# A nanobody against a Pseudomonas DUF2513 protein

The nanobody covered two helical stretches and an adjoining loop on its target, a DUF2513 domain-containing protein from Pseudomonas. All structures and effects on binding described here came from computer prediction, with no laboratory measurement.

Target sequence: MEIDWQLSRTILSALNELVPATRRDIDSGGLHNELKARGVKLGLTAHYLLTVDYLVKEGYINSAGAVGEEDGFPHPHHLMSGLTQTGKDKLKSLHN

Starting nanobody: EVQLVESGGGLVQAGGSLRLSCVASGIDISEAVMAWYRQPPGNERDWVATIVDESTYYADSVKGRFTVSRDNAKNTLYLQMNSLEPEDTATYYCWDVLNRIWGQGTLVTVSS

This is the structural model for those sequences.
Amino acid sequence: MEIDWQLSRTILSALNELVPATRRDIDSGGLHNELKARGVKLGLTAHYLLTVDYLVKEGYINSAGAVGEEDGFPHPHHLMSGLTQTGKDKLKSLHN
Amino acid sequence: EVQLVESGGGLVQAGGSLRLSCVASGIDISEAVMAWYRQPPGNERDWVATIVDESTYYADSVKGRFTVSRDNAKNTLYLQMNSLEPEDTATYYCWDVLNRIWGQGTLVTVSS
């Protein structure tokens, strides 16, 4: 899967802001809704979900658990507790 | 607030067809991940089908017989059920995967 780093930067940036500010975990659906409410153009929903899943599996995002597998859904749905240190470093590198 | 309302259930003979509808409000179904589940009498809910963007996914037991689709203008999810068998008897539910919202269900009874 070729990674959409523009979308990845958007996801990482929003998580790094929202989780600390609210002190609450956010799931893939909640983040999707929040970004849409802010007017962010996220493209295809499956692509968004796959991008989130990639960022979790590569160790950029702390996931408290994947919830999508039990629903027969092929694109995992994560409960996210913020960025890892690797994720914060990656986000910083994407701003350059 | 998200609400999902199923309809179209009823009694049908084996080999027959039935189309279920799920009317959504509070969301834009074109951007949602929507699924159908069913709960046979005395059993747990089983996944049936999922639609996301232009892609559809089916449980092996219904593949080739059931088709999930949506009408974005009517904000409505459909399940077309063909070649029905008595084992398809269940209450059918639509499910908004990302918001985790269930509909109220519609009963389908397939008689032999």
């Amino acid at each position: 899967m070729e990674i959409d780093w523009q979308l990845s930067r958007t996801i990482l940036s929003a998580l790094n802001e929202l989780v600390p500010a609210t002190r609450r975990d956010i799931d893939s659906g909640g983040l999707h809704n929040e970004l849409k409410a802010r007017g962010v153009k996220l493209g295809l929903t499956a692509h968004y979900l796959l991008t989130v899943d990639y960022l979790v599996k590569e160790g950029y995002i702390n996931s408290a658990g994947a919830v999508g597998e039990e629903d027969g859904f092929p694109h995992p749905h994560h409960l996210m507790s913020g960025l890892t240190q690797t994720g914060k470093d990656k986000l910083k590198s994407l701003h350059n | 607030e998200v609400q999902l309302v199923e309809s179209g259930g009823g009694l049908v003979q084996a080999g027959g067809s039935l189309r279920l509808s799920c009317v959504a409000s509070g969301i834009d179904i074109s951007e949602a991940v929507m699924a159908w589940y069913r709960q046979p009498p005395g059993n747990e809910r089983d996944w049936v089908a999922t639609i996301v963007d232009e892609s559809t996914y089916y449980a092996d037991s219904v593949k080739g017989r059931f088709t999930v689709s949506r009408d974005n203008a009517k904000n409505t999810l459909y399940l077309q059920m063909n070649s029905l068998e008595p084992e398809d008897t269940a209450t059918y539910y639509c499910w908004d995967v990302l918001n985790r919202i269930w509909g109220q269900g519609t009963l389908v009874t397939v008689s032999s």

Numbering runs sequentially along each chain, without an antibody numbering scheme. Each candidate carried mutations in the nanobody and was compared with the template, the best design up to that point.

## CDR2 and CDR3 against the helices and loop

The first candidate was Asp53Asn in CDR2. The aspartate had packed against target Leu44 and Thr45 and hydrogen-bonded to the backbone of Thr45 and Ala46. This variant was predicted to be a far weaker binder, and it had no reliable placement on the target. Asparagine is similar in size but neutral, so the charge probably mattered: backbone NH groups at the start of a helix suit a carboxylate.

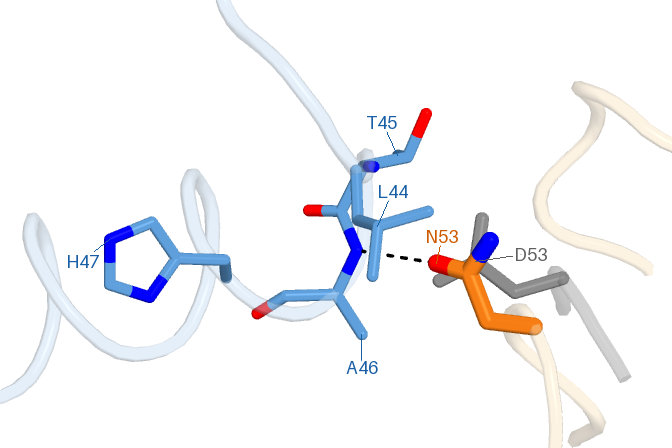
Asp53Asn near target Leu44, Thr45 and Ala46, with the old side chain gray, the new one orange and target residues blue. The close-ups each come from a single predicted structure, whose polar contacts are dashed; the text goes by what most predictions agree on, which may be fewer bonds.

Leu98Tyr replaced a CDR3 leucine that lay against target Gly29, Leu49 and His77. With it in place, predicted binding fell. No dependable pose emerged, perhaps because a rigid ring fitted poorly in the leucine's space.

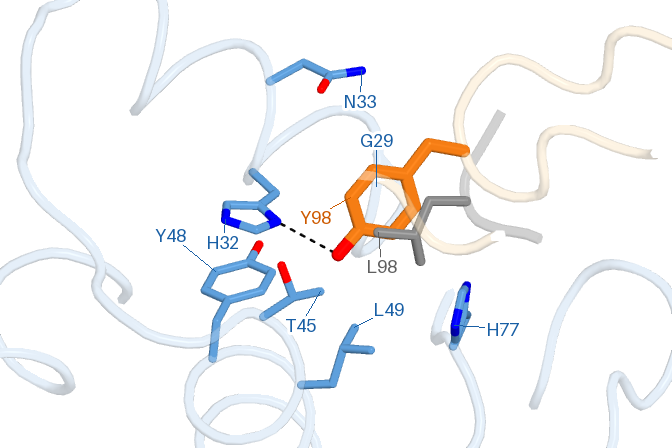
Leu98Tyr with target Gly29, Leu49 and His77.

Val97Arg changed a residue that only grazed target Asp71 and His77. In silico, affinity improved, and this candidate became the template. The arginine formed a salt bridge with Asp71, hydrogen-bonded to the His75 backbone and packed against His77. Its reach and positive charge apparently suited the acidic loop, outweighing losses such as nanobody Tyr37's hydrogen bond to Asp71.

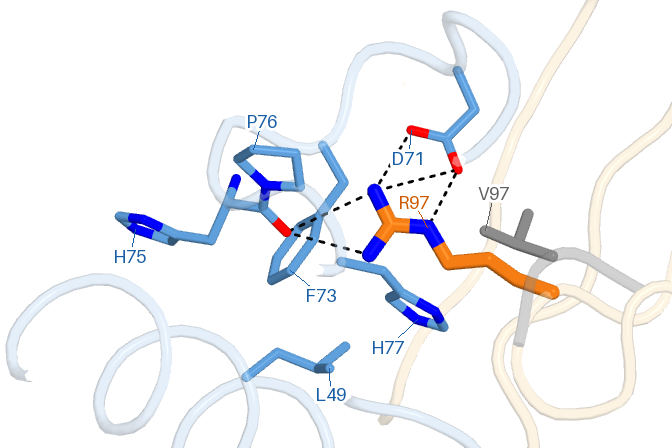
Val97Arg with target Asp71, His75 and His77.

Asn99Tyr removed a side chain that hydrogen-bonded to target Asn33. The variant was a stronger predicted binder and became the new template. The tyrosine packed against Asn33, the nanobody's Leu98 backbone gained a hydrogen bond to that residue, and nanobody Trp95 met target Glu69. A broad ring may have seated CDR3 better.

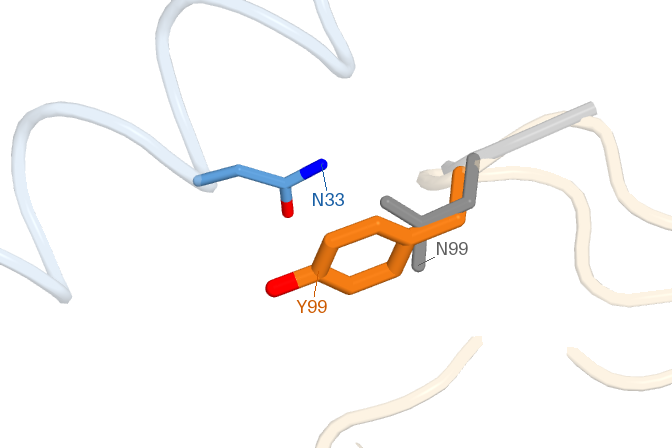
Asn99Tyr beside target Asn33.

## CDR1 and the surrounding contacts

Glu31Met/Leu98Met altered two loops. In CDR1, Glu31 had formed a salt bridge with target Lys36 and a backbone hydrogen bond to Thr45, while Leu98 touched target His32 and Asn33. With both mutations in place, modelled binding fell sharply. The pose was too uncertain to interpret, and this pair alone could not show which mutation was responsible.

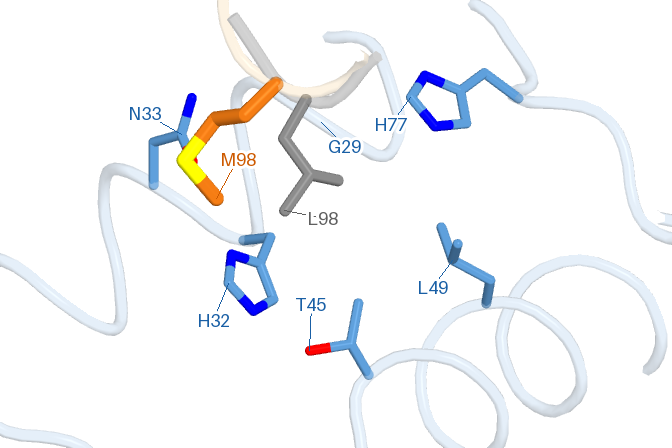
Leu98Met, laid onto the template's pose, with target Gly29, His32 and Asn33.

Glu31Val/Arg97Leu replaced the partners of target Lys36 and Asp71 with hydrophobic residues. Computed affinity declined steeply. The nanobody shifted, bringing Val31 against target Gly43 and Leu44, and Leu97 against Leu49, Phe73 and His75. The new packing apparently could not make up for two lost salt bridges.

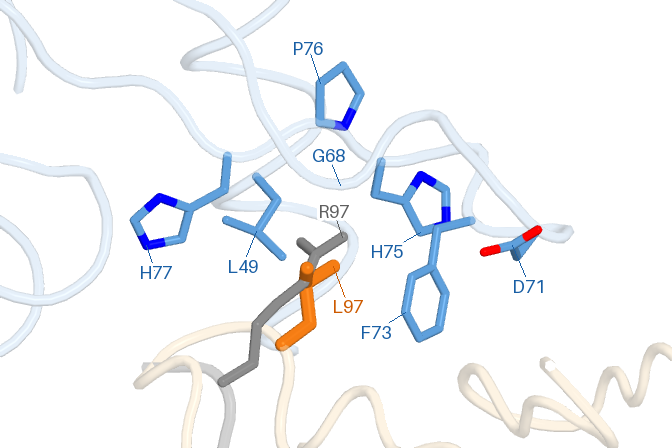
Arg97Leu with target Leu49, Asp71, Phe73 and His75.

Glu31Met was then tried alone, again replacing the glutamate paired with target Lys36. It was predicted to be a much weaker binder, with no trustworthy pose. This mutation was therefore sufficient for a large loss, probably because methionine could not answer the lysine's charge.

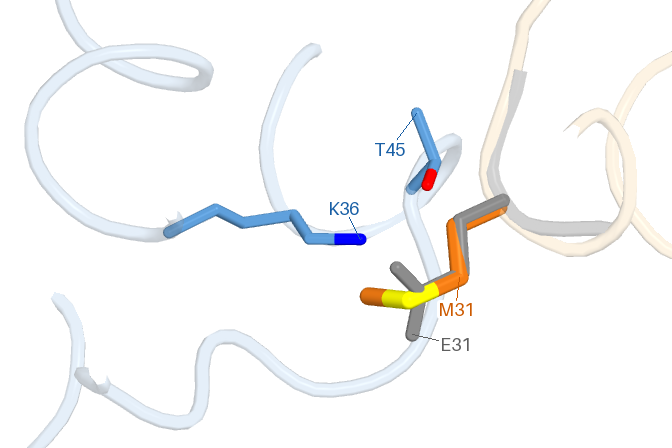
Glu31Met, laid onto the template's pose, near target Lys36 and Thr45.

Tyr57Asn exchanged a CDR2 ring that rested on target Gly72 and Phe73. With the asparagine in place, predicted binding fell. The new side chain made no lasting contact, the nanobody moved, and its Glu31 lost the salt bridge to Lys36. The ring may have braced the whole interface against the loop.

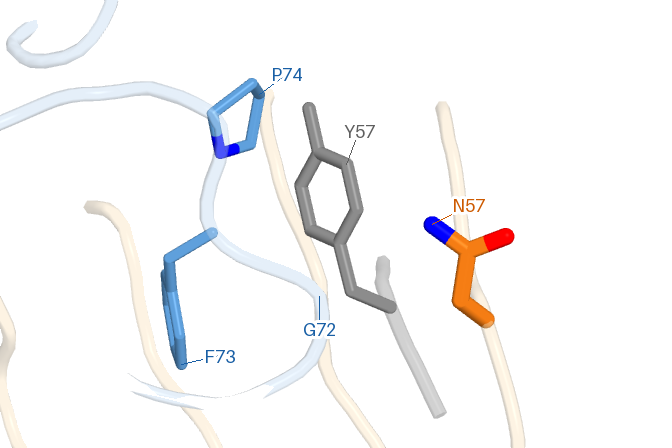
Tyr57Asn with target Gly72, Phe73 and Pro74.

Leu98Met came next on its own, at the position touching target His32 and Asn33. In silico, affinity was on par with the template, which was retained. Methionine kept both contacts and added packing against Thr45 and Leu49. Its flexible, nonpolar chain seemed to fit, but the extra contacts brought no clear benefit.

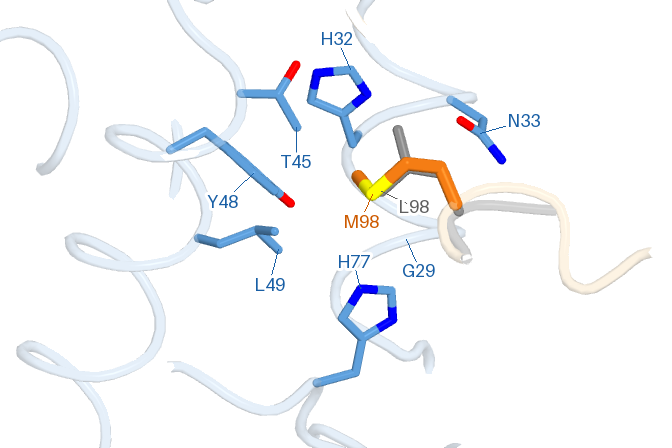
Leu98Met with target His32, Asn33, Thr45 and Leu49.

## The charged contacts and their neighbors

Glu31Gln/Arg97Trp again changed the residues paired with target Lys36 and Asp71. This variant was a far weaker predicted binder. In a shifted pose, Gln31 lay against target Gly43 and Leu44, and Trp97 against Val67, Phe73 and His77. Both salt bridges were gone, a plausible cause, although the two effects could not be separated.

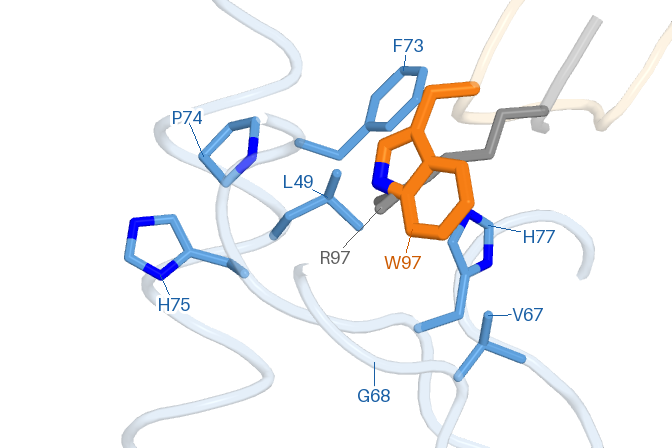
Arg97Trp with target Val67, Phe73 and His77.

Arg97Asn/Tyr99Gln put amides where the arginine had engaged target Asp71, Phe73, His75 and His77 and the tyrosine had covered Asn33. With these in place, computed binding dropped a long way. Asn97 hydrogen-bonded to His77 and Gln99 to Asn33, but the Asp71 salt bridge and nanobody Leu98's backbone bond disappeared. The new hydrogen bonds seemed a poor trade for charge and ring packing together.

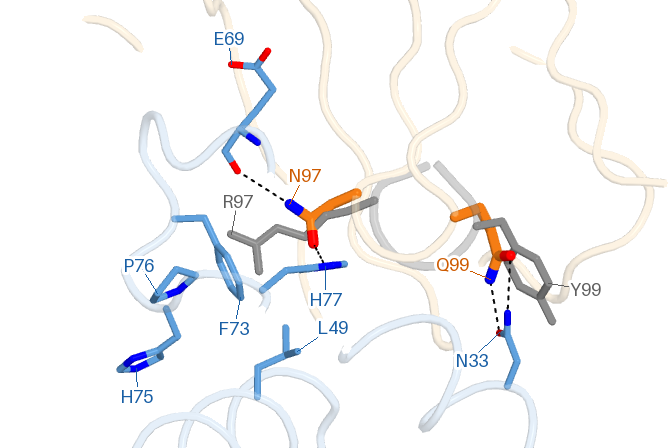
Arg97Asn/Tyr99Gln with target Asn33, His75 and His77.

Arg97Lys offered a different positive group to the same loop residues, including target Asp71. Modelled affinity declined relative to the template. Lysine kept the salt bridge and the His77 packing but lost the His75 backbone bond and Phe73 contact, while nanobody Arg100 gained a salt bridge to target Asp27. Charge alone seemed insufficient, since arginine's flat guanidinium group can engage several partners at once.

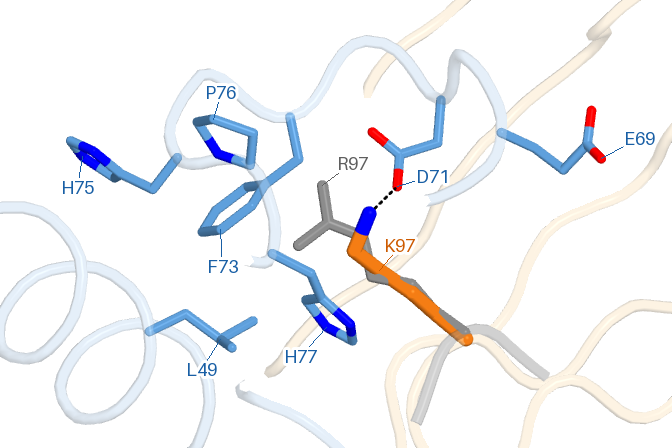
Arg97Lys with target Asp71, Phe73, His75 and His77.

Glu31Arg/Asp53Ser reversed the charge facing target Lys36 and removed the carboxylate bonded to the backbone of Thr45 and Ala46. The variant was predicted to be a far weaker binder and could not be placed with confidence. Repulsion from the lysine was plausible, but earlier single mutations suggested that losing either acid could have been enough.

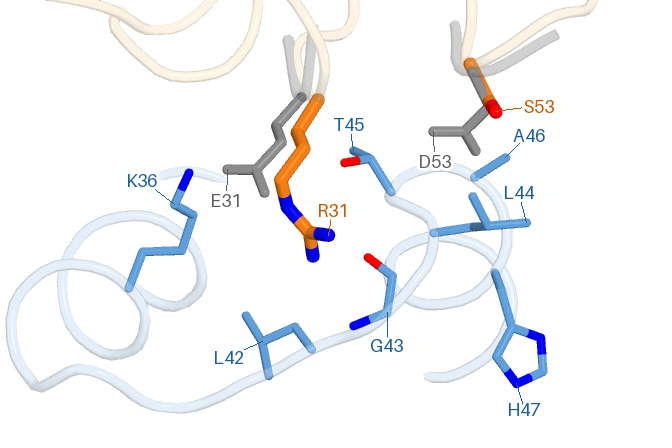
Glu31Arg/Asp53Ser, laid onto the template's pose, with target Lys36, Thr45 and Ala46.

## Around Asn33, Phe73 and Lys36 of the target

Tyr99Trp enlarged the ring lying on target Asn33. With it in place, predicted binding stayed level, and the template kept its tyrosine. Tryptophan packed against the same residue, while nanobody Asp53 lost its packing on target Thr45. Either aromatic face appeared adequate.

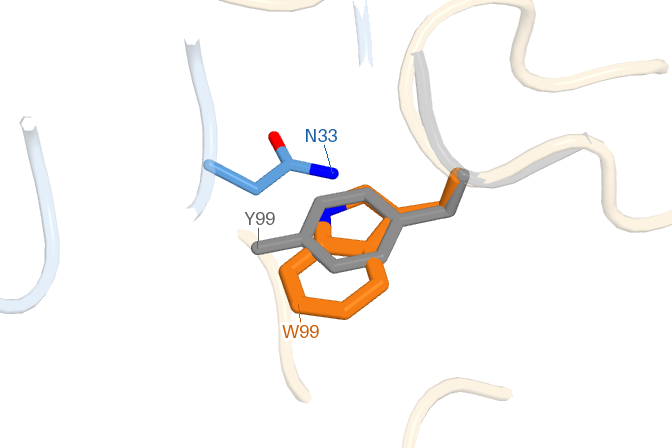
Tyr99Trp beside target Asn33.

Thr50Gly removed a CDR2 side chain that hydrogen-bonded to the backbone of target Asp71. In silico, affinity was about unchanged, so the threonine stayed. Glycine only brushed target Phe73, but nanobody Val33, Ala35 and Trp47 now packed against that ring. This may have offset the lost hydrogen bonds from Thr50 and Trp47 to the Asp71 backbone.

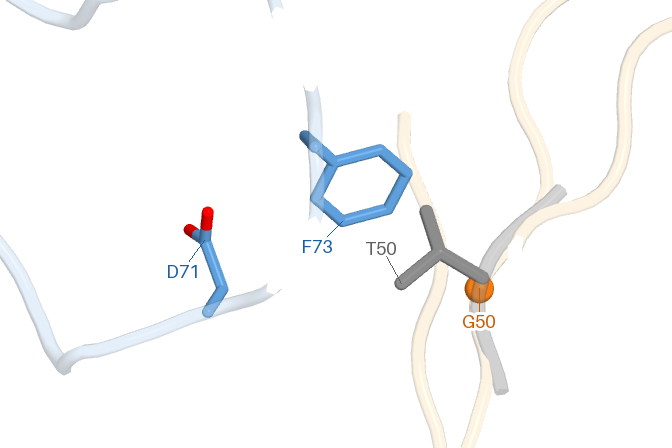
Thr50Gly with target Asp71 and Phe73.

Ala32Asp/Leu98Met changed a CDR1 alanine with no persistent target contact and the leucine touching target His32 and Asn33. The variant was a stronger predicted binder and became the template. Asp32 joined Glu31 in pairing with target Lys36, Met98 packed against Gly29, His32 and Thr45, and nanobody Arg100 paired with target Asp27. Because Leu98Met alone had been neutral, the added acid was the likelier source of the gain.

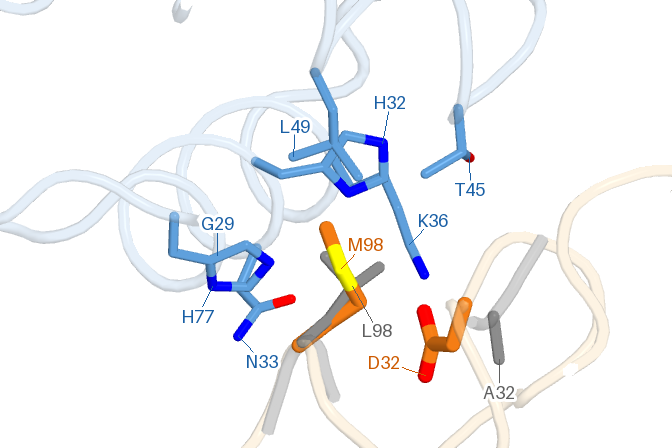
Ala32Asp/Leu98Met with target Gly29, His32, Lys36 and Thr45.

Glu31Ala/Met98Gln removed one of the two acids at target Lys36 and made the side chain against Gly29, His32 and Thr45 polar. With both in place, modelled binding fell heavily, and no credible pose remained. Asp32 may have been unable to stand in for Glu31, or glutamine may have disrupted the packing, or both.

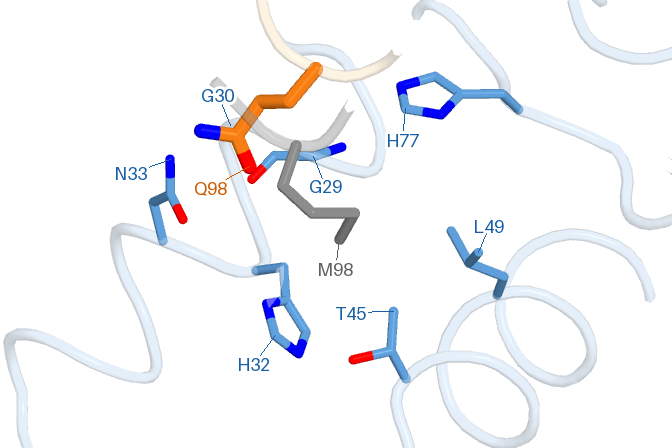
Met98Gln with target Gly29, His32 and Thr45.

## The interface as a whole

The best design carried Ala32Asp/Val97Arg/Leu98Met/Asn99Tyr. It was predicted to bind far better than the starting nanobody, with a confidently modelled interface.

Final nanobody: EVQLVESGGGLVQAGGSLRLSCVASGIDISEDVMAWYRQPPGNERDWVATIVDESTYYADSVKGRFTVSRDNAKNTLYLQMNSLEPEDTATYYCWDRMYRIWGQGTLVTVSS

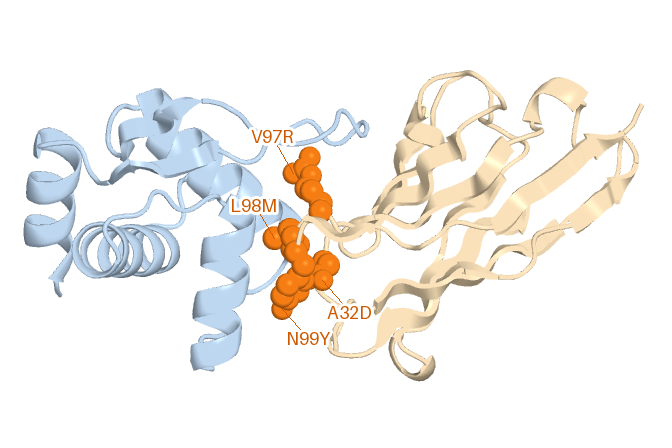
The final complex, with the target pale blue, the nanobody pale orange and side chains that differ from the start as orange spheres.

The predictions favored charged side chains in specific places. Target Lys36 was best met by nanobody Glu31 together with Asp32, and the backbone of target Thr45 and Ala46 by Asp53. At position 97, arginine did best, reaching target Asp71, His75 and His77 at once.

For packing, the predictions favored leucine or methionine at nanobody position 98, tyrosine or tryptophan at 99 against target Asn33, and tyrosine at 57 against the loop around Phe73. Position 50 tolerated either threonine or glycine. Nanobody Tyr37, Trp47, Val52 and Arg100 also made contacts but were never varied.

The changes to avoid, by these predictions, were removing the acid at 31 or 53, replacing Arg97 even with lysine, putting tyrosine at 98, and trading the ring at 57 for a small polar side chain.